Mutating a minibinder against a DUF2141 protein

The target is a DUF2141 domain-containing protein from Christiangramia.

Target sequence: MKTIALLLAMLLGTFVQAQTQDEGILQVEVPNVQSAEGAVLFALYTESNFMKPDAGITARSEIMDGKASVSFDNLAPGTYAILVLHDKNNNQKMDFDSNGMPLENFGSSGDTINYAPPNWPNSQFKFEGGTKTIEIRF

Starting binder: SEEDFEEFFEEFKELFYEYKRTGDEDVDNDALEIFFMAMGFFYNDREMARRFYEESMELAKDDEEFRKKLENQFNYWFGQ

The two are predicted to dock like this:
């Protein structure tokens, strides 16, 4: 009786630790950076903070052999969107031309729709934990 | 939501007025970035996106070049 109770307590302890490790690793790769200038900026959003100023989890990747990549560690399961920007001049923002249109390449997770800004419905994806790799193209 | 609209528009307005005070084209670019972000945020809420556009155009009523930039971007995304 006491031996069985001790084993159950140990199993419950490990169960609690397993529950706190539902978080995972999201690896994001950009395979088609067209030039070596600057860096690639990544922003990870939820629906409520999507594209809001100074929101989301941000990361920066150097460009290596026309590619960029980052890892978002300790990410809880949930629904997210990722935006990427090729920041060619290292000013950490998108530049606009004289007609008011974006100058720098950008991309998003999910389905890319021509002639649409980055938007939550087409950018969102589910992350279920574990280690997952997604690809985002410019 | 109305709170989200106010959050984006207050930032846009602050940057636009700073641009008008200084003539600094970097601040012009920052205002356009907020507009771009708002177009994305409100993409699935066309009435809110149009309202943001119309209020921005009224804010910029004395700046025809900036109004052209807003109009070009809005029409590209929403096709009116």
């Amino acid at each position: 009786m006491k031996t069985i109770a001790l084993l159950l307590a140990m199993l419950l302890g490990t169960f609690v630790q397993a529950q706190t490790q539902d978080e995972g690793i999201l690896q994001v790769e950009v395979p088609n950076v067209q030039s070596a200038e600057g860096a690639v900026l990544f922003a990870l959003y939820t629906e409520s903070n999507f594209m809001k100023p100074d929101a989301g989890i941000t990361a920066r990747s150097e460009i290596m052999d026309g590619k960029a990549s980052v890892s978002f560690d300790n990410l809880a399961p949930g629904t997210y969107a990722i935006l990427v920007l090729h920041d060619k001049n290292n000013n950490q923002k998108m530049d606009f031309d004289s007609n008011g249109m974006p100058l720098e390449n950008f991309g998003s997770s999910g389905d890319t729709i021509n002639y649409a800004p980055p938007n939550w419905p087409n950018s969102q994806f589910k992350f279920e934990g574990g280690t997952k790799t997604i690809e985002i193209r410019f | 939501s109305e709170e989200d609209f106010e959050e984006f528009f207050e930032e846009f307005k602050e940057l636009f007025y700073e641009y008008k005070r200084t003539g600094d084209e970097d601040v012009d670019n920052d205002a356009l970035e907020i507009f771009f972000m708002a177009m994305g945020f409100f993409y699935n809420d066309r009435e809110m996106a149009r309202r943001f556009y119309e209020e921005s155009m009224e804010l910029a009523k004395d700046d025809e070049e900036f109004r052209k930039k807003l109009e070009n971007q809005f029409n590209y995304w929403f096709g009116q």

All structures and binding effects here are computed predictions, not experimental measurements.

Q: The starting binder is the first parent. Its E7 forms a salt bridge with target K52, F41 lies against that lysine, and E33 touches target K93 and F96 while hydrogen bonding to the M94 backbone. How does E7K/E33M/F41L fare?

A: The calculation disfavors it. K7 has no steady partner, M33 touches target M94 and F96 without the hydrogen bond, and L41 only grazes target F50. Placing lysine near lysine plausibly hurts, but the mutations cannot be separated.

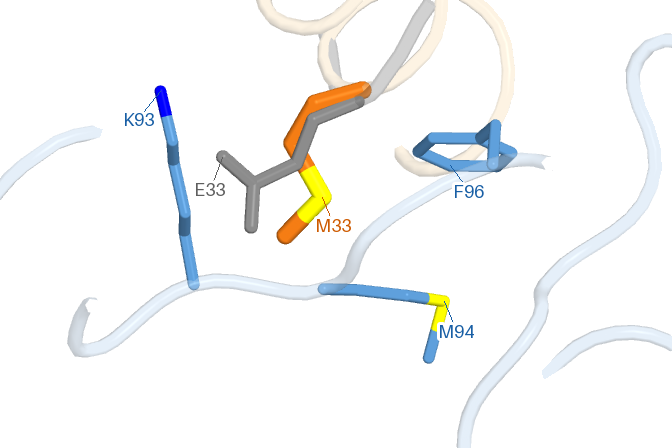
E33M beside target K93, M94 and F96, with the old side chain gray, the new one orange and target residues blue. Here and below, any dashes link polar atoms that lie close in one sampled model; the description keeps to bonds found in a majority of the models.

Q: Binder W77, in helix 4, rests on target M101, P102 and Y115 through P117. What does W77Y do?

A: It is favored and becomes the parent. Y77 lies against target P117 and P118 and hydrogen bonds to the P118 backbone. Tyrosine seems to suit these prolines by pairing a flat ring with a hydroxyl at its tip.

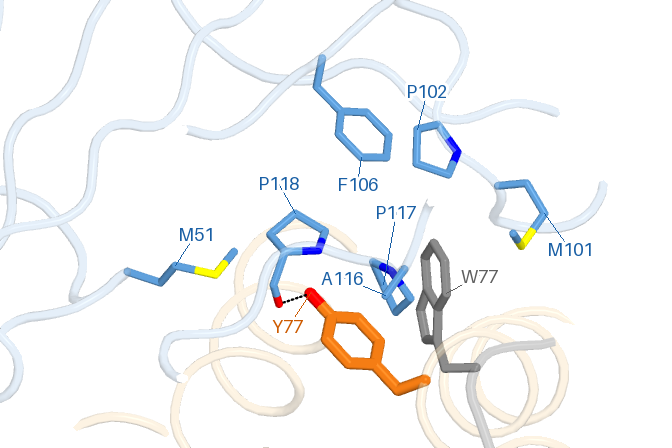
W77Y with target M101, P102 and A116 through P118.

Q: Also in helix 4, binder N72 hydrogen bonds to the backbone of target N99. What happens when N72Q lengthens it?

A: This candidate is disfavored, so the parent stays. Q72 touches target N99 and M101 but loses the hydrogen bond, probably because the extra carbon moves the amide out of position.

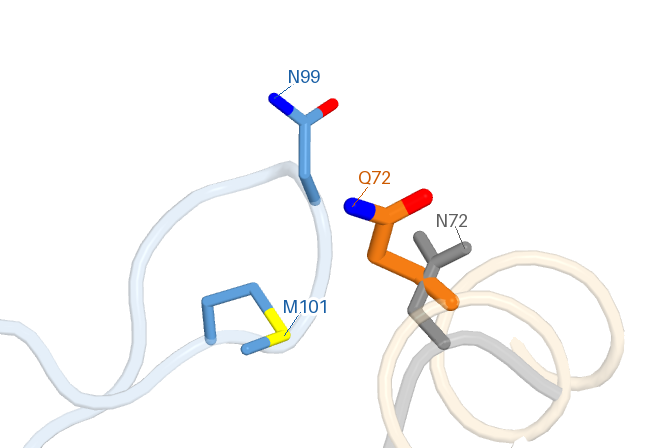
N72Q with target N99 and M101.

Q: In helix 2, binder L32 touches target F96, and M37 touches target M51 and P53. How does L32Q/M37F compare?

A: The calculation finds little difference, and the parent is kept. Q32 still meets target F96, while F37 retains only M51. Both may be tolerated, or their effects may cancel.

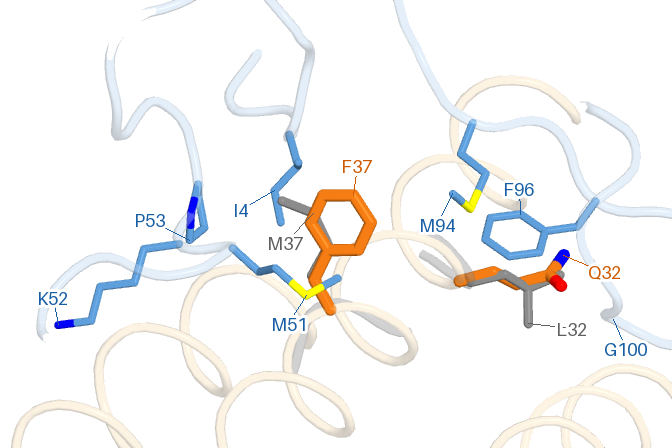
L32Q/M37F with target M51, K52, P53 and F96.

Q: Binder D30, in helix 2, makes a salt bridge with target K93. What follows from D30E?

A: It is disfavored and dropped. E30 keeps the bridge, but neighboring binder N29 loses its hydrogen bonds to the backbone of target M94 and F96. The longer acid may shift the local fit despite carrying the same charge.

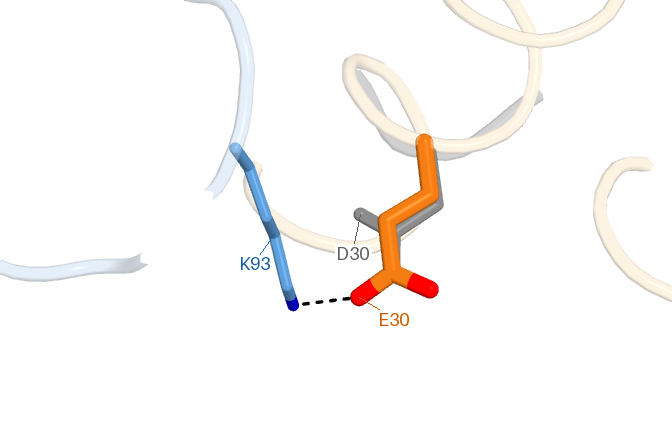
D30E with target K93.

Q: Binder F41 lies against target K52, and Y76 against target M101, F106 and P117. What about F41H/Y76W?

A: The calculation favors the pair, which is carried forward. H41 keeps target K52 and adds a hydrogen bond to the F50 backbone. W76 extends its reach to target P102, Y115 and A116. A polar ring and a broader aromatic surface could each help, though this candidate cannot divide the credit.

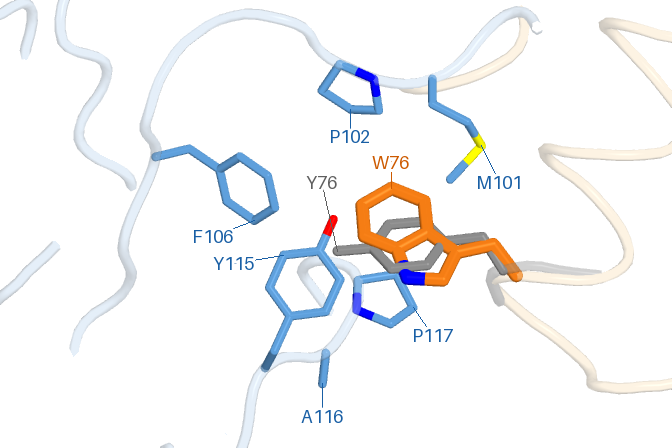
Y76W with target M101, P102, F106 and Y115 through P117.

Q: Binder E11, in helix 1, only brushes target P53, while M37 rests on target M51 and P53. How does E11G/M37I do?

A: It is strongly disfavored and discarded. G11 makes no steady contact, I37 keeps both partners, and binder I34 loses target P53. These modest changes hardly explain the large drop. Glycine and beta-branched isoleucine may make less stable helices than the residues they replace.

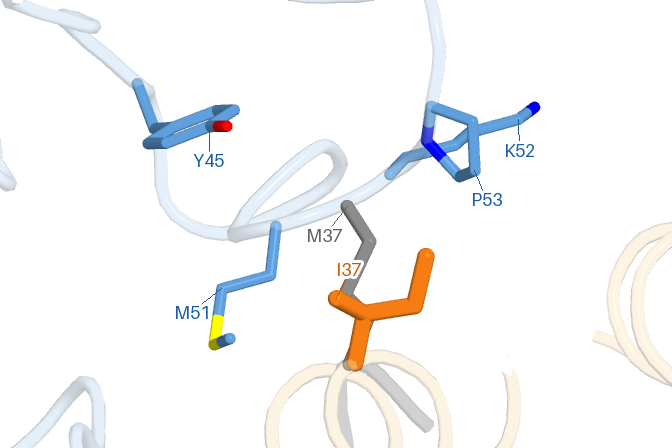
M37I with target Y45, M51, K52 and P53.

Q: Binder H41 touches target K52 and hydrogen bonds to the F50 backbone. What is the effect of H41Q?

A: The calculation strongly disfavors it, and H41 stays. Q41 merely skims target E47 through F50 and K52, without the hydrogen bond, and binder E7 loses its salt bridge to K52. Polarity alone appears insufficient, as a flexible amide lacks the ring that seats histidine.

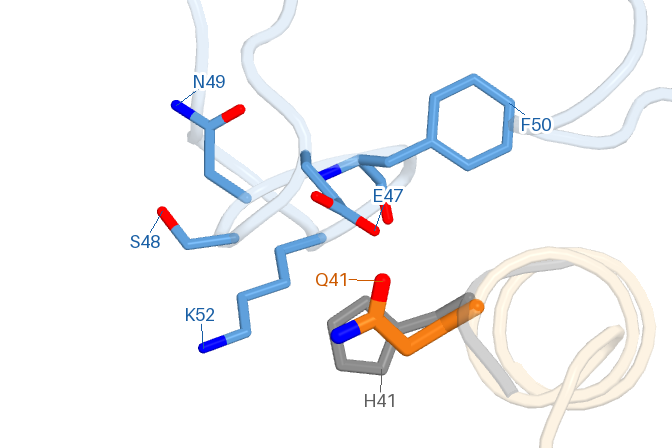
H41Q with target E47 through F50 and K52.

Q: Binder F8, in helix 1, touches target K52 and P53. In helix 2, D28 has no steady partner and I34 touches target P53. How is F8M/D28E/I34L judged?

A: This set is favored and gives the new parent. M8 and L34 both rest on target P53, and E28 still has no steady contact. With no contacts gained, the cause is unclear. Glutamate and leucine generally suit helices better than aspartate and isoleucine, which may contribute.

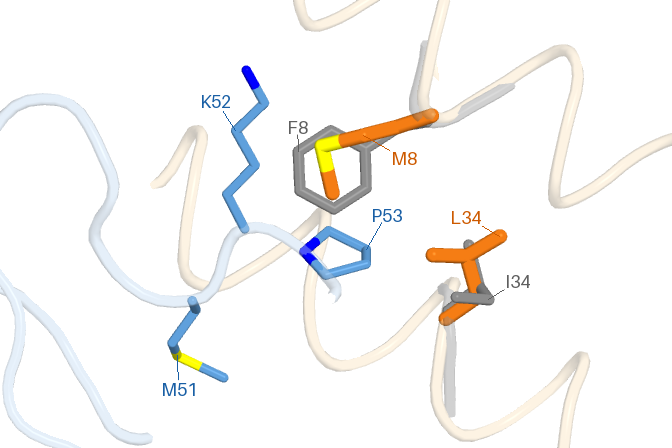
F8M/I34L with target M51, K52 and P53.

Q: Binder Y77 covers target P117 and P118 and hydrogen bonds to the P118 backbone. What comes of Y77E?

A: Glutamate is disfavored, so tyrosine remains. E77 touches only target P117. A carboxylate offers no ring to the prolines and normally cannot donate a hydrogen bond, which likely explains the loss.

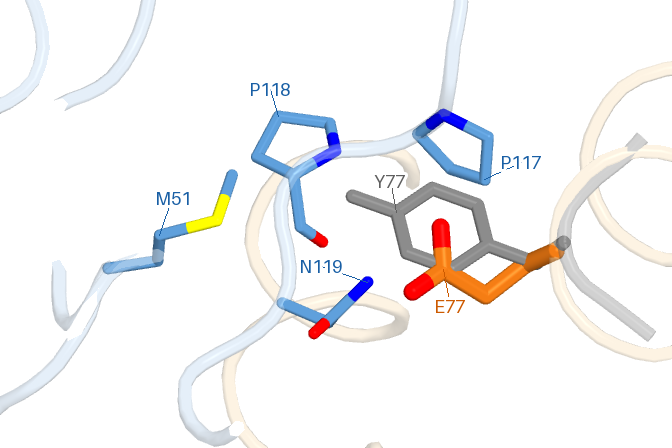
Y77E with target P117, P118 and N119.

Q: Binder W76 spans target M101, P102, F106 and Y115 through P117. What if W76Y restores the original residue?

A: The reversal is disfavored by the calculation, and W76 is retained. Y76 reaches only target M101 and Y115, and binder Y77 loses its hydrogen bond to target P118. This isolates a benefit of tryptophan, whose larger ring probably fills the hydrophobic patch better.

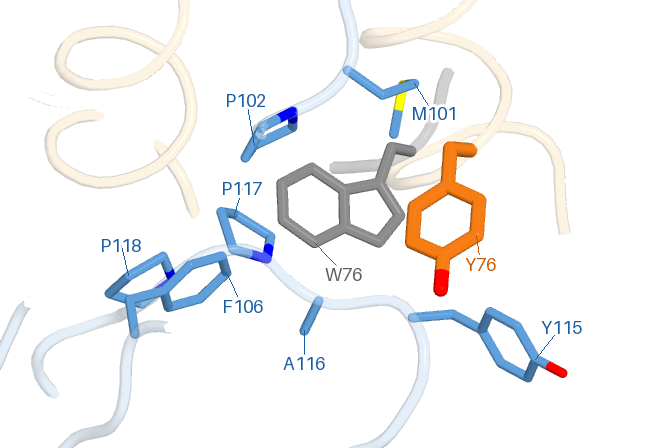
W76Y with target M101, P102, F106 and Y115 through P118.

Q: Binder M8 touches target P53, N29 hydrogen bonds to the backbone of target M94 and F96, and loop residue Y43 touches target N119 and P121. How does M8W/N29V/Y43N fare?

A: It is heavily disfavored, leaving the parent unchanged. W8 adds target M51 and K52, but V29 only rests against F96 and N43 keeps only N119. Binder Y77 also loses its hydrogen bond. These losses may outweigh the added packing, though no single mutation can be blamed.

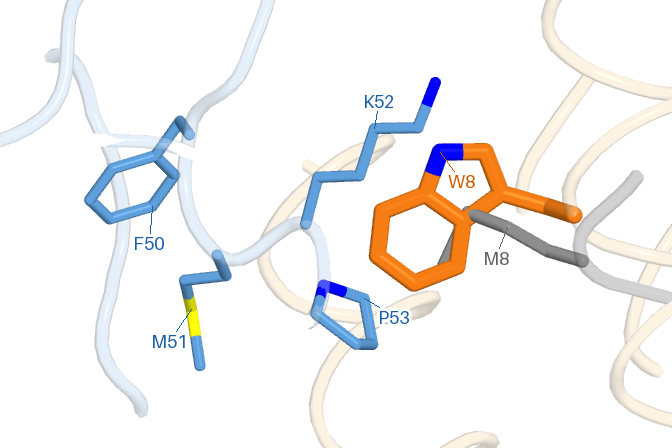
M8W with target F50 through P53.

Q: Binder L32 touches target F96, E33 touches target K93 and F96 and bonds to the M94 backbone, and M37 touches target M51 and P53. What does L32I/E33K/M37K do?

A: The calculation disfavors this candidate, and it is set aside. I32 keeps target F96, K33 loses the hydrogen bond, and K37 loses target M51. New positive charges near target K93 and K52 are a plausible cost.

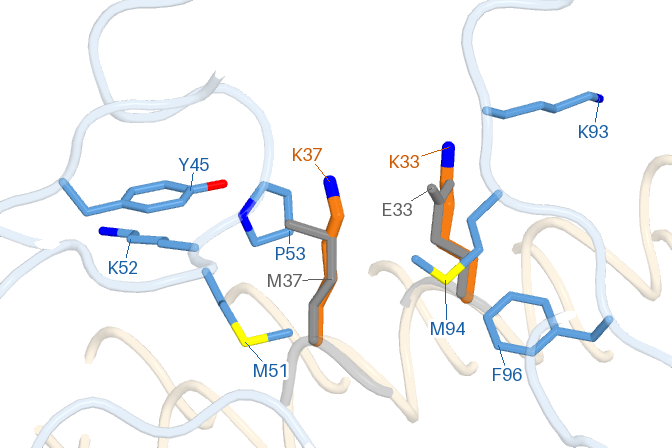
E33K/M37K with target M51 through P53, K93, M94 and F96.

Q: Binder E33 hydrogen bonds to the backbone of target M94, while G40, in helix 2, sits lightly against target F50, M51 and P118. What about E33M/G40T?

A: The pair is strongly disfavored and not kept. M33 touches only target F96. T40 presses on the residues that glycine grazed, and binder Y77 loses target P118 entirely. Crowding at position 40 could add to the cost of the missing hydrogen bond at 33.

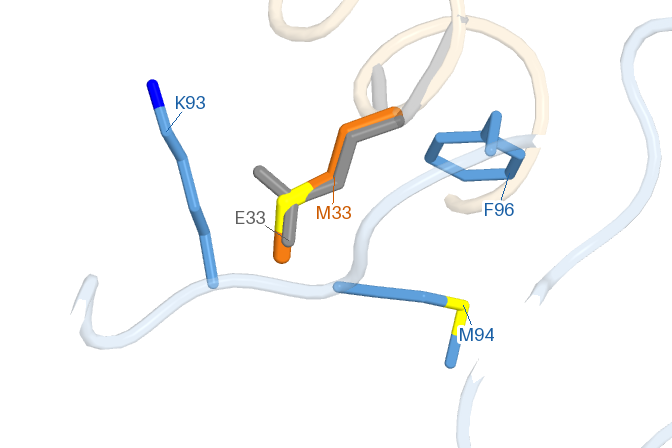
E33M with target K93, M94 and F96.

Q: Binder L32 rests on target F96, and M37 on target M51 and P53. How does L32N/M37I compare with the parent?

A: It is disfavored, and the parent stands. Both new residues keep the old partners, but binder L34 loses target P53. Position 34 also lost that contact with E11G/M37I, hinting that branching at 37 disturbs its neighbor.

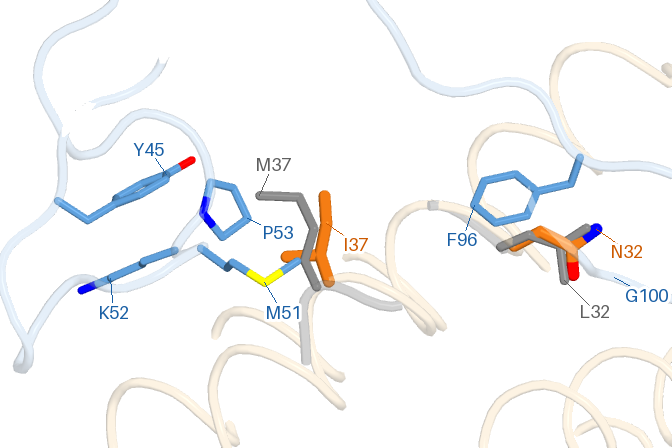
L32N/M37I with target M51 through P53 and F96.

Q: Binder M37 lies on target M51 and P53, and H41 touches target K52 and bonds to the F50 backbone. What results from M37W/H41L?

A: The calculation disfavors it by a wide margin, so neither mutation is kept. W37 trades target P53 for L83, L41 touches K52 without the hydrogen bond, and binder E7 loses its salt bridge. Added bulk and the missing polar ring may both unsettle this region.

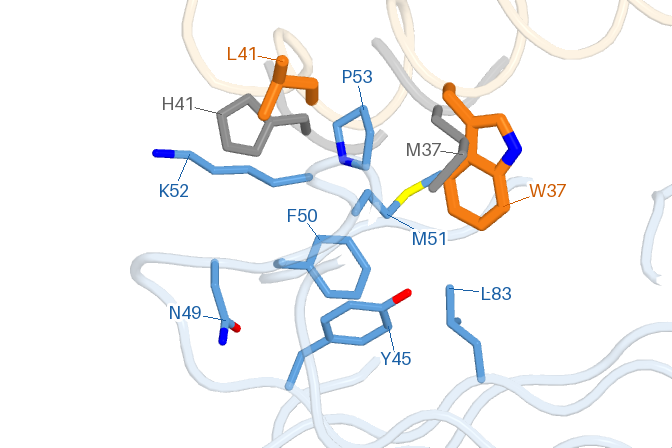
M37W/H41L with target F50 through P53 and L83.

The best design overall carries F8M/D28E/I34L/F41H/Y76W/W77Y. The calculation strongly favors it over the start and models its interface with confidence.

Final binder: SEEDFEEMFEEFKELFYEYKRTGDEDVENDALELFFMAMGHFYNDREMARRFYEESMELAKDDEEFRKKLENQFNWYFGQ

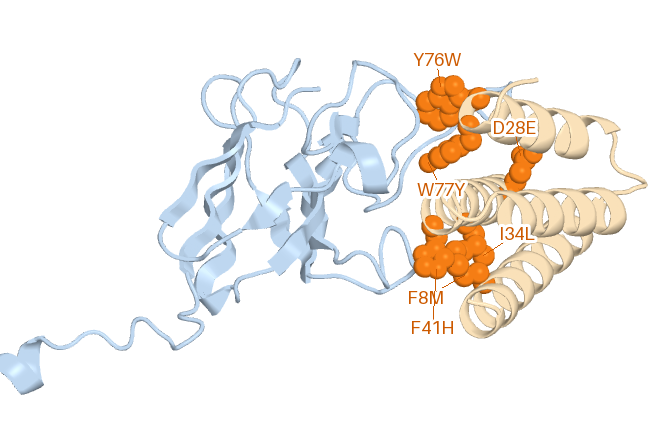
The final complex, with the target pale blue, the binder pale orange and side chains that differ from the start as orange spheres.

Against this loop-rich site, the predictions favor aromatic packing combined with hydrogen bonds to the target backbone. Single mutations give the clearest evidence: binder W76 over the patch around target M101 and F106, Y77 at target P118, H41 at target F50, and the short side chains of N72 and D30 at target N99 and K93.

With less direct support, they favor keeping binder N29 and E33 bonded near target M94, acidic D4 and E7 beside target K52, hydrophobic M8, L34 and M37 around target P53, and Y43 against target P121. Binder F36, never mutated, packs centrally among target M51, M94, F96, P102 and P118.

The predictions argue against lengthening binder positions 30 or 72, shrinking 76, or removing the rings at 41 and 77. Combined mutations also suggest avoiding lysines near the target's lysines, glycine at 11, isoleucine or tryptophan at 37, and added bulk at 40.